# Nanobody changes at a tyrosine-bearing loop of an immunity protein

A tyrosine, set between a leucine and a proline in a loop, was the most distinctive residue of the site studied here. The target was a contact-dependent growth inhibition system immunity protein from Actinomycetes, and the binder was a nanobody (VHH). Every structure and outcome below was computed, and none was measured.

Target sequence: MTAAPDPRRSVEQLTRSHWPDPPPGATRLVTVAHALRRRPVGELTVEQLRLLIGQRIDLPHLLPLALRVLRADPLAEGDLYPGDLLAAVLRCTAEDWSGCPGAEAEVRELARTSGIRP

Starting nanobody: QVQLVESGGGLVQAGGSLRLSCAASGSTISGFPMGWYRQAPGKQRDFLAVIVTGGFTIYADSVKGRFTISRDNAKNTAYLQMNSLKVEDTAVYYCAAINTADGDKQYWGQGTQVTVSS

A model of the two together, with the target as the first chain:
């Protein structure tokens, strides 16, 4: 059994992938995503998880964190609408799930039991 | 840019029904979460329903079972079917589209008044 990731580490540290600073004139989304990659993952809010997952950033580390949130509250709300985190996770493709065995099945079950219909 | 125009509001007796429409132009809505909100005088805007990519729907508890959100991508239009209306449903109703591909930019209609009389 492997130890859980240190929640004090950032996406940048966990992936060993350093992004250069955003260029001048970068959109708000790009600027925020760069900043959030340096934030400890244990400090990410529901909205910050929704944003990063929506941009397909570091899904192997962030999908497990999102699943923990969704197990407690499948309708957890970021800034957009109730369930917007779950909606962002449900948009993941087969390639996105490949680093997270069993995650797709769990997410689909959470959606089903929360009354969200296809 | 997306422009949204709500229609179908009006005066209705309690227990009655209305169907609101939200016609979109400037871009197709098939890739966007589409939502309905309402705002009574002096209150904050309340979430009612959202339909996301893939067709999943989420409702506020206050309207679940009475309201149905849908979309017709061929007509580039979202709908809110409102049944069993109550005086408490009196508000201005707003349609929203959320472009998750463009910084989660939100587009709002002008609103349509719904007045439920006892």
């Amino acid at each position: 059994m492997t130890a859980a990731p240190d929640p004090r580490r950032s996406v940048e540290q966990l992936t060993r992938s350093h992004w250069p600073d955003p260029p001048p004139g970068a959109t708000r989304l790009v600027t925020v995503a760069h900043a959030l990659r340096r934030r400890p993952v244990g400090e990410l809010t529901v909205e910050q998880l929704r944003l990063l997952i929506g941009q397909r950033i570091d899904l192997p580390h962030l999908l497990p964190l999102a699943l923990r949130v969704l197990r407690a509250d499948p309708l957890a709300e970021g800034d957009l609408y109730p369930g917007d985190l779950l909606a962002a996770v449900l948009r993941c493709t087969a390639e996105d799930w490949s680093g997270c065995p069993g995650a797709e099945a769990e997410v689909r079950e959470l959606a089903r039991t929360s009354g969200i219909r296809p | 840019q997306v422009q949204l125009v709500e229609s179908g509001g009006g005066l209705v007796q309690a227990g009655g029904s209305l169907r609101l429409s939200c016609a979109a132009s400037g871009s197709t809505i098939s890739g966007f979460p589409m939502g309905w909100y309402r705002q009574a005088p002096g209150k904050q805007r309340d979430f009612l329903a959202v339909i996301v990519t893939g067709g999943f729907t989420i409702y506020a508890d206050s309207v679940k079972g009475r309201f149905t959100i849908s979309r017709d991508n061929a007509k580039n239009t979202a709908y809110l079917q409102m049944n069993s209306l109550k005086v408490e449903d009196t508000a201005v109703y707003y349609c929203a589209a959320i472009n998750t591909a463009d910084g989660d930019k939100q587009y709002w209609g002008q609103g349509t008044q719904v007045t439920v009389s006892s």

Residues were numbered sequentially along each chain, without an antibody numbering scheme. A script chose the changes, all in the binder, and applied each set to the running best.

## 1. Positions 50 and 104

The first mutant carried V to T at position 50 (CDR2) and D to E at position 104 (CDR3). The starting design had no reliable placement on the target, so the old residues' contacts were unknown. Predicted affinity was lower, and the start remained the running best. The mutant could not be placed either, leaving no structural explanation.

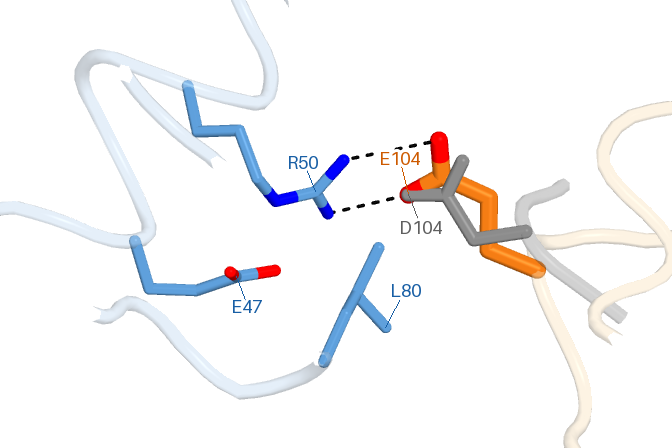
D to E at position 104, with the old side chain gray, the new one orange, and target E47, R50 and L80 blue. In every panel, a dashed line is a polar contact in that particular model; only those that persist from model to model count as bonds in the text.

## 2. Position 106

The single change was Q to K at position 106 (CDR3), again with no known prior contacts. This mutant was predicted to bind far more tightly and became the running best. K106 formed a hydrogen bond to the backbone of target L80. Its amine may have anchored CDR3 on that loop, where the acidic target D79 would also suit a positive charge.

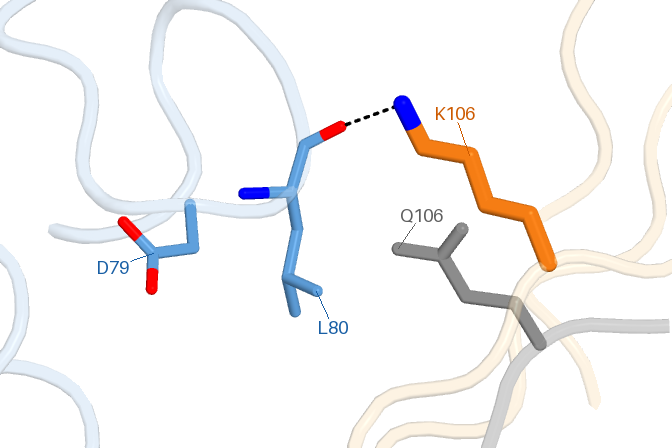
Q to K at position 106, with target D79 and L80.

## 3. Positions 33 and 52

P to L at position 33 (CDR1) accompanied V to I at position 52 (CDR2). Both old residues lay against target Y81. The modelled interface deteriorated sharply, and the pair was discarded. No dependable binding mode remained. The larger side chains may have crowded the tyrosine, although this mutant could not separate their effects.

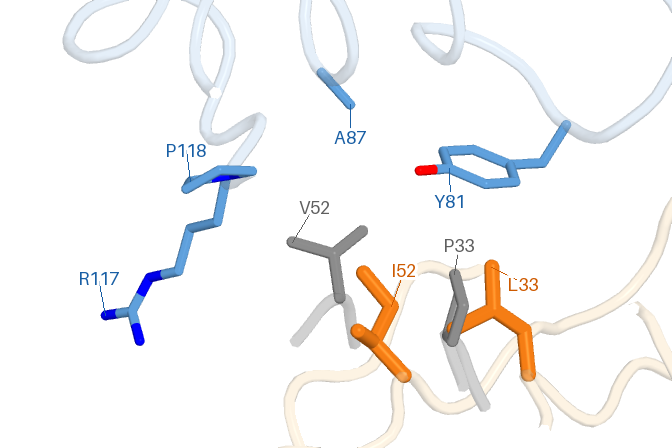
V to I at position 52 and P to L at position 33, with target Y81, A87, R117 and P118.

## 4. Positions 50 and 55

This mutant combined V to A at position 50 with G to K at position 55 (CDR2). V50 had rested on target Y81, while G55 grazed target R117 and P118. The changes were predicted to impair binding severely, and the placement became uncertain. Alanine may have withdrawn support from the tyrosine, or lysine may have been repelled by R117.

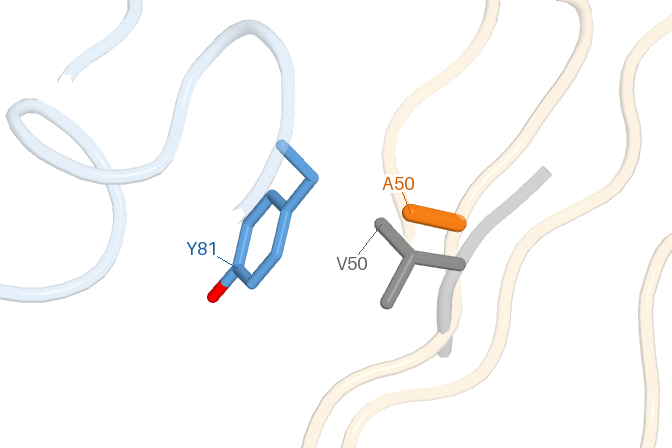
V to A at position 50, with target Y81.

## 5. Positions 56 and 104

F to W at position 56 (CDR2) was paired with D to P at position 104. F56 had contacted target A87, L90, I116 and P118, whereas D104 had no consistent partner. Predicted affinity was higher, and both changes entered the running best.

W56 lay along target I116, R117 and P118, and binder D102 gained a hydrogen bond to target T27 and contact with target L29. The broad indole plausibly suited the target's tail, while proline may have stiffened CDR3 around D102. Neither change could be credited alone.

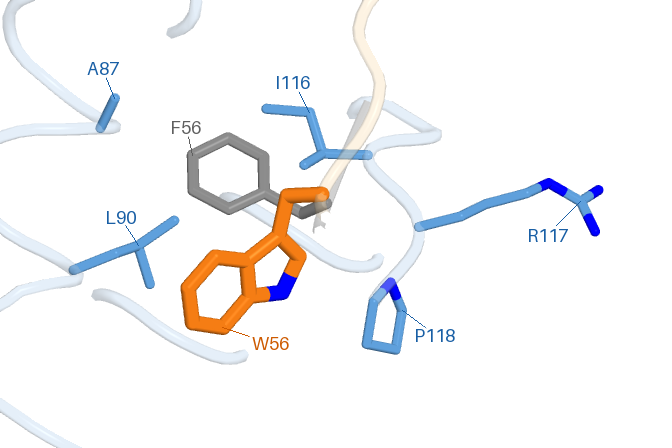
F to W at position 56, with target A87, L90, I116, R117 and P118.

## 6. Position 33

P to L at position 33 was tested alone, replacing the proline that met target Y81. The mutant was predicted to bind much more weakly and could not be placed reliably. This change was therefore sufficient for a large loss, perhaps because a bulky, wholly nonpolar side chain fitted poorly near target Y81 and R91.

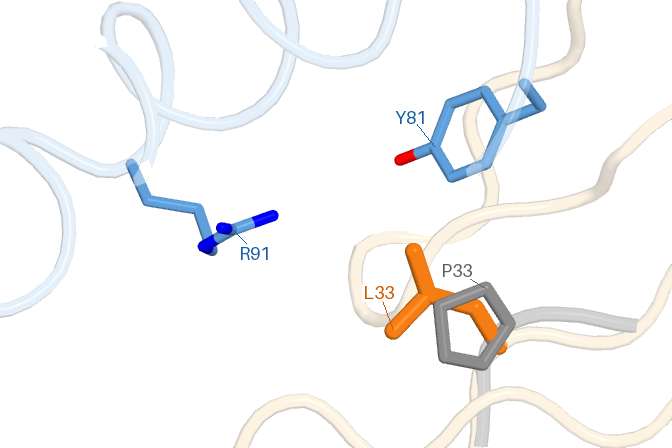
P to L at position 33, with target Y81 and R91.

## 7. Positions 52 and 100

V to T at position 52 came with T to P at position 100 (CDR3). V52 had sat against target Y81, and T100 had brushed target L80. Predicted affinity was essentially unchanged, so the running best stood. T52 lightly met target Y81 and A87, and P100 skimmed target R50 and L80. Binder I58 gained contact with Y81, possibly offsetting the looser fit at position 52.

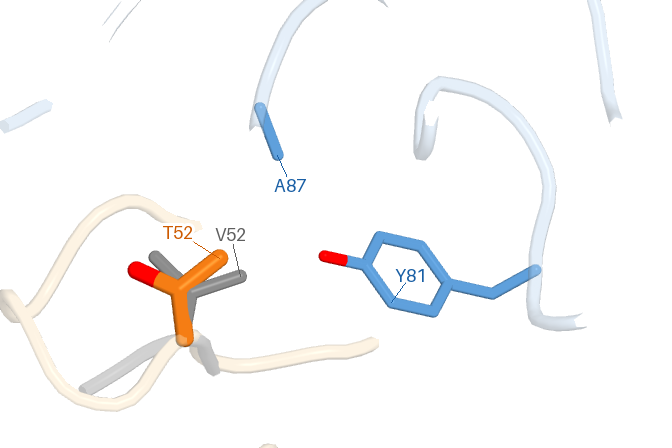
V to T at position 52, with target Y81 and A87.

## 8. Positions 50 and 99

V to A at position 50 returned, now with N to D at position 99 (CDR3). V50 had supported target Y81, and N99 had marginal contact with target L80. Predicted affinity was far lower, with no trustworthy placement. A second large loss involving A50 suggested that the valine's bulk mattered, though the new charge at position 99 could also have contributed.

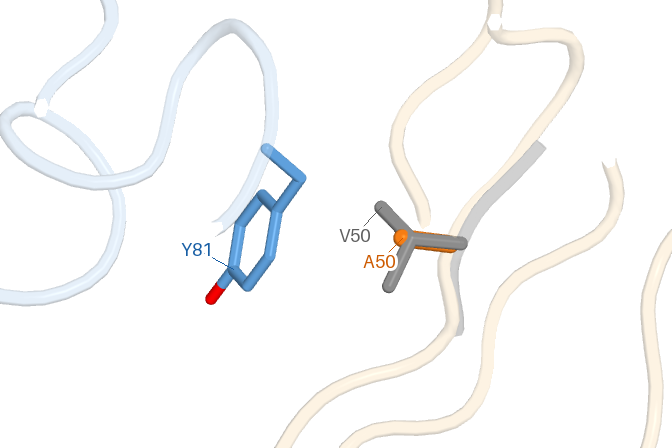
V to A at position 50, with target Y81.

## 9. Positions 98 and 100

CDR3 received I to L at position 98 and T to V at position 100. I98 had spanned target L80 and Y81, while T100 just reached L80. The modelled interface deteriorated, and neither change was kept.

L98 retained only Y81, and V100 had no steady partner. Binder Y37 gained a hydrogen bond to the L80 backbone, and binder I58 and N99 settled against Y81 and L80, respectively. However, binder D102 lost its hydrogen bonds to target T27 and the backbone of target R28 and L29, which may have outweighed those gains.

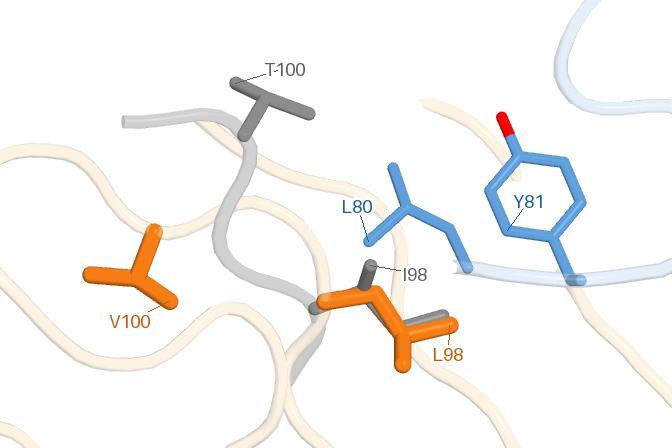
I to L at position 98 and T to V at position 100, with target L80 and Y81.

## 10. Positions 55 and 100

The changes were G to S at position 55 and T to S at position 100. G55 had lightly touched target R117 and P118, as T100 had target L80. The pair was predicted to impair binding. S55 grazed only R117, and S100 grazed target R50 and L80. Binder D102 lost its hydrogen bond to the target R28 backbone, suggesting a shift in CDR3 that could not be assigned to either serine.

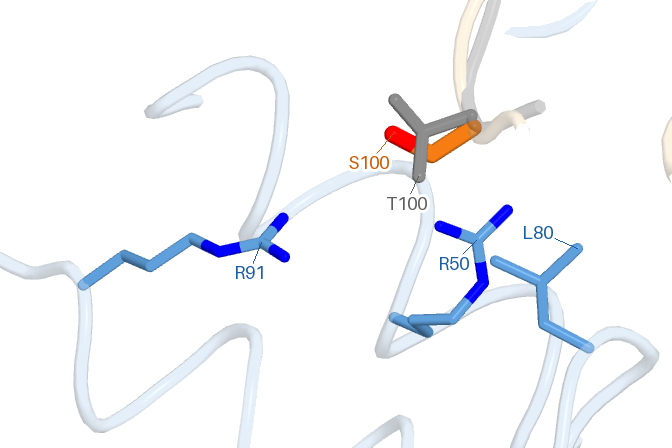
T to S at position 100, with target R50, L80 and R91.

## 11. Positions 52 and 55

V to W at position 52 was joined by G to W at position 55. The valine had contacted target Y81, and the glycine bordered target R117 and P118. This mutant was predicted to bind more weakly. W52 made only faint contact with Y81, as did W55 with R117 and P118, so the large rings apparently added bulk without finding a complementary surface.

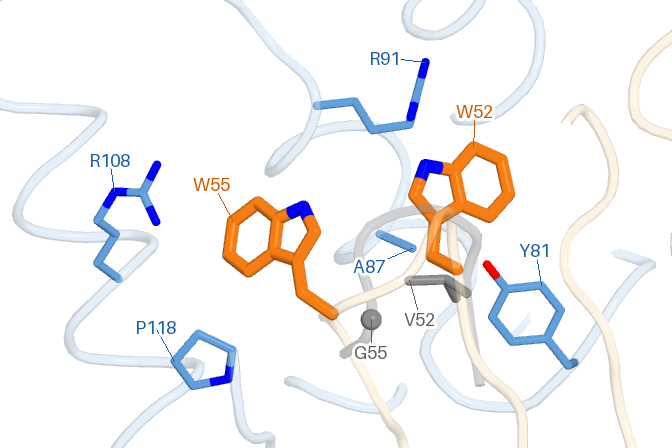
V to W at position 52 and G to W at position 55, with target Y81, A87, R91, R108 and P118.

## 12. Positions 50 and 99

V to F at position 50 and N to M at position 99 replaced a close neighbor of target Y81 and a glancing neighbor of target L80, respectively. The modelled interface deteriorated greatly, and the binder's position became unreliable. Phenylalanine may have intruded on the tyrosine's space, but an effect of the methionine could not be excluded.

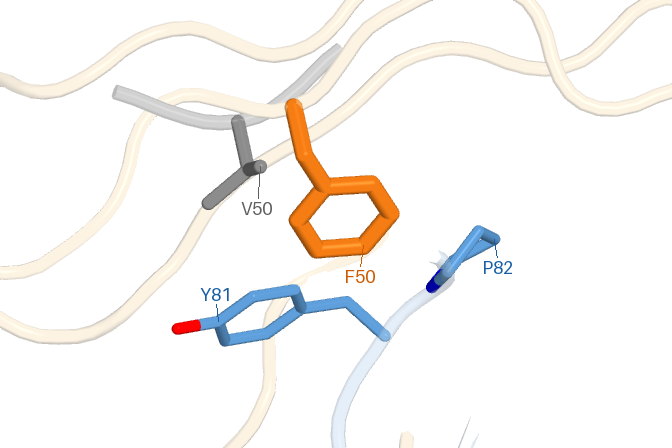
V to F at position 50, with target Y81 and P82.

## 13. Positions 58 and 101

This mutant carried I to F at position 58 (CDR2) and A to V at position 101 (CDR3). I58 had rested against target G83 and I116, and A101 had no persistent contact. Predicted affinity stayed about level, and neither change was retained. F58 reached target L86 and A87 as well as the earlier partners, while V101 brushed target L29. The wider contact brought no evident benefit.

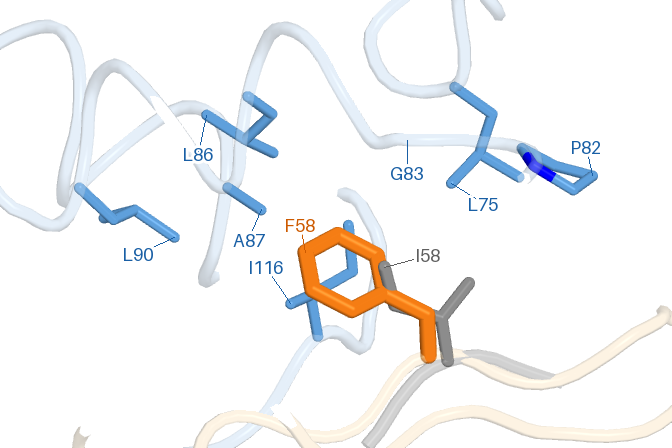
I to F at position 58, with target residues including G83, L86, A87 and I116.

## 14. Position 100

T to R at position 100 was the only change, at a residue that had grazed target L80. It was predicted to impair binding greatly. R100 lay against L80 and binder I58 gained contact with target Y81, but binder D102 lost its hydrogen bonds to target T27, R28 and L29. Accommodating a long, positive side chain near target R91 may have displaced this part of CDR3.

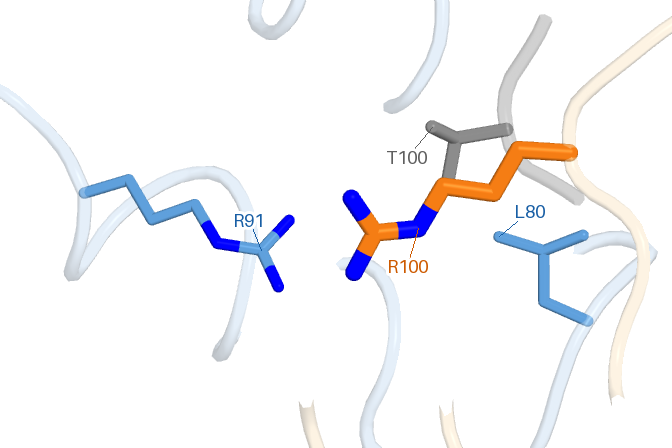
T to R at position 100, with target L80 and R91.

## 15. Positions 101 and 105

A to L at position 101 accompanied K to Q at position 105 (CDR3). A101 had lacked a steady partner, whereas K105 had contacted target D79 and L80, forming a salt bridge with D79. The mutant was predicted to bind about as tightly as the running best, which was kept. L101 skimmed target L29 and Q55. Q105 stayed against L80 and hydrogen-bonded to D79, perhaps compensating for the lost salt bridge.

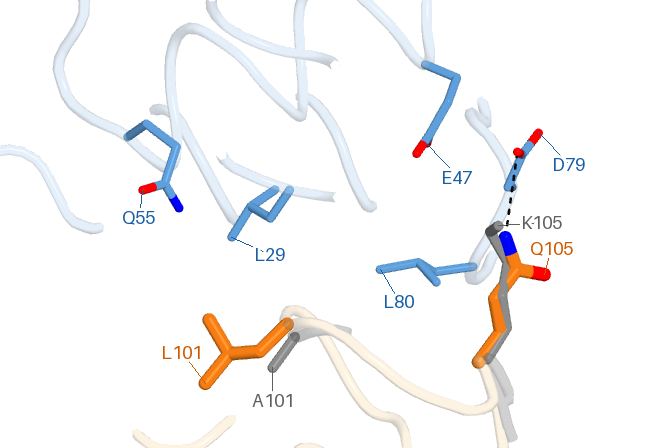
K to Q at position 105 and A to L at position 101, with target L29, E47, Q55, D79 and L80.

## 16. Positions 50 and 101

V to I at position 50 was combined with A to M at position 101. V50 had abutted target Y81, and A101 had no regular contact. Predicted affinity was lower. I50 still met Y81 and M101 just reached target L29, so the contacts did not explain the loss. A space closely matched to valine would be consistent with all the position 50 mutants, although each carried a second change.

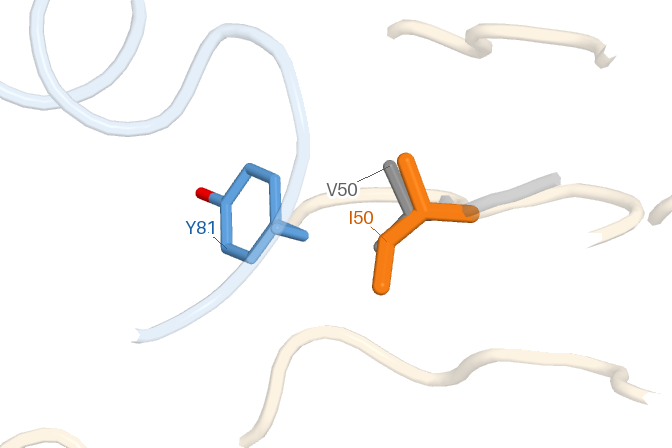
V to I at position 50, with target Y81.

## 17. Positions 33 and 52

P to D at position 33 came with V to T at position 52. Both old residues had lain against target Y81. The modelled interface improved greatly, and this mutant became the running best.

D33 kept close contact with Y81, hydrogen-bonded to it and formed a salt bridge with target R91. T52 lightly touched target Y81, A87 and R91. Binder T100 gained a hydrogen bond from its backbone to target R50, and binder K106 settled against target L80, while binder D102 lost its bonds to the backbone of target R28 and L29.

The carboxylate probably satisfied polar partners that leucine could not. T52 had appeared in mutant 7 without a net gain, which pointed toward D33 but did not isolate it.

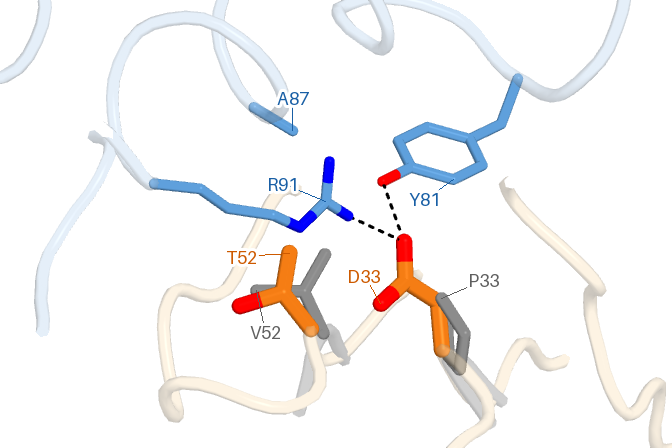
P to D at position 33 and V to T at position 52, with target Y81, A87 and R91.

## 18. Position 101

A to K at position 101 altered a residue that now grazed target L29 and L51. Predicted affinity hardly moved, and alanine was retained. K101 brushed only L29. Binder D102 gained closer contact with target T27 and a hydrogen bond to the L29 backbone, while binder T100 lost its bond to target R50. These shifts may have cancelled out.

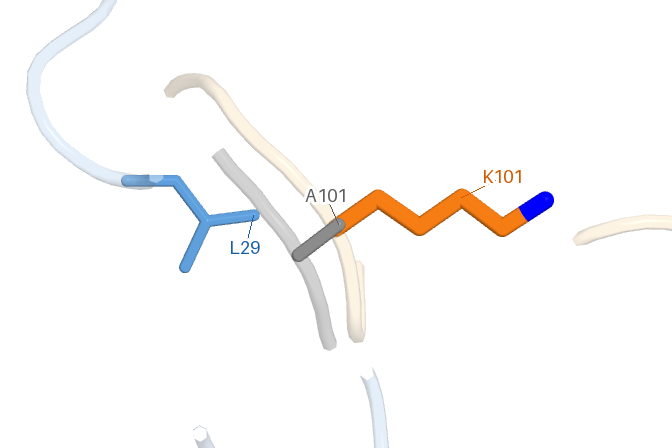
A to K at position 101, with target L29.

## The resulting design

Mutant 17 was the best overall and was predicted to bind far more tightly than the start, with a confidently modelled interface. It carried P to D at position 33, V to T at position 52, F to W at position 56, D to P at position 104 and Q to K at position 106.

Final nanobody: QVQLVESGGGLVQAGGSLRLSCAASGSTISGFDMGWYRQAPGKQRDFLAVITTGGWTIYADSVKGRFTISRDNAKNTAYLQMNSLKVEDTAVYYCAAINTADGPKKYWGQGTQVTVSS

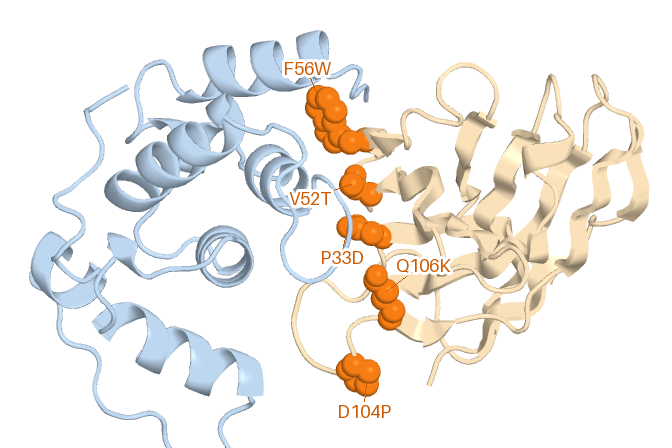
The whole final complex, with the target pale blue, the binder pale orange and side chains differing from the start as orange spheres.

## What the predictions favored

The predictions favored a binder that surrounded target Y81 with nonpolar side chains, supplied by framework F47 together with V50, I58 and I98. They also favored a short acidic residue at binder position 33, introduced alongside T52, that engaged both the tyrosine and target R91.

Along the same target loop, binder Y37 and K106 hydrogen-bonded to the L80 backbone, and this lysine was the only change shown to raise predicted affinity by itself. Target D79 appeared to accept either lysine or glutamine at binder position 105. On one flank, a large aromatic residue at binder position 56 covered target L90 and I116 to P118, while binder T57 paired backbone to backbone with target R117. On the other, binder D102 hydrogen-bonded to target T27, a contact that appeared with the combined arrival of W56 and P104.

The clearest things to avoid in the binder were leucine at position 33 and arginine at position 100, each predicted to impair binding greatly on its own. Every mutant that replaced V50 or G55 also had lower predicted affinity, though always with a companion change. Extra bulk at positions 58 and 101 offered no evident advantage. Overall, the predictions favored closely fitted side chains around the tyrosine and polar partners for the groups beside it.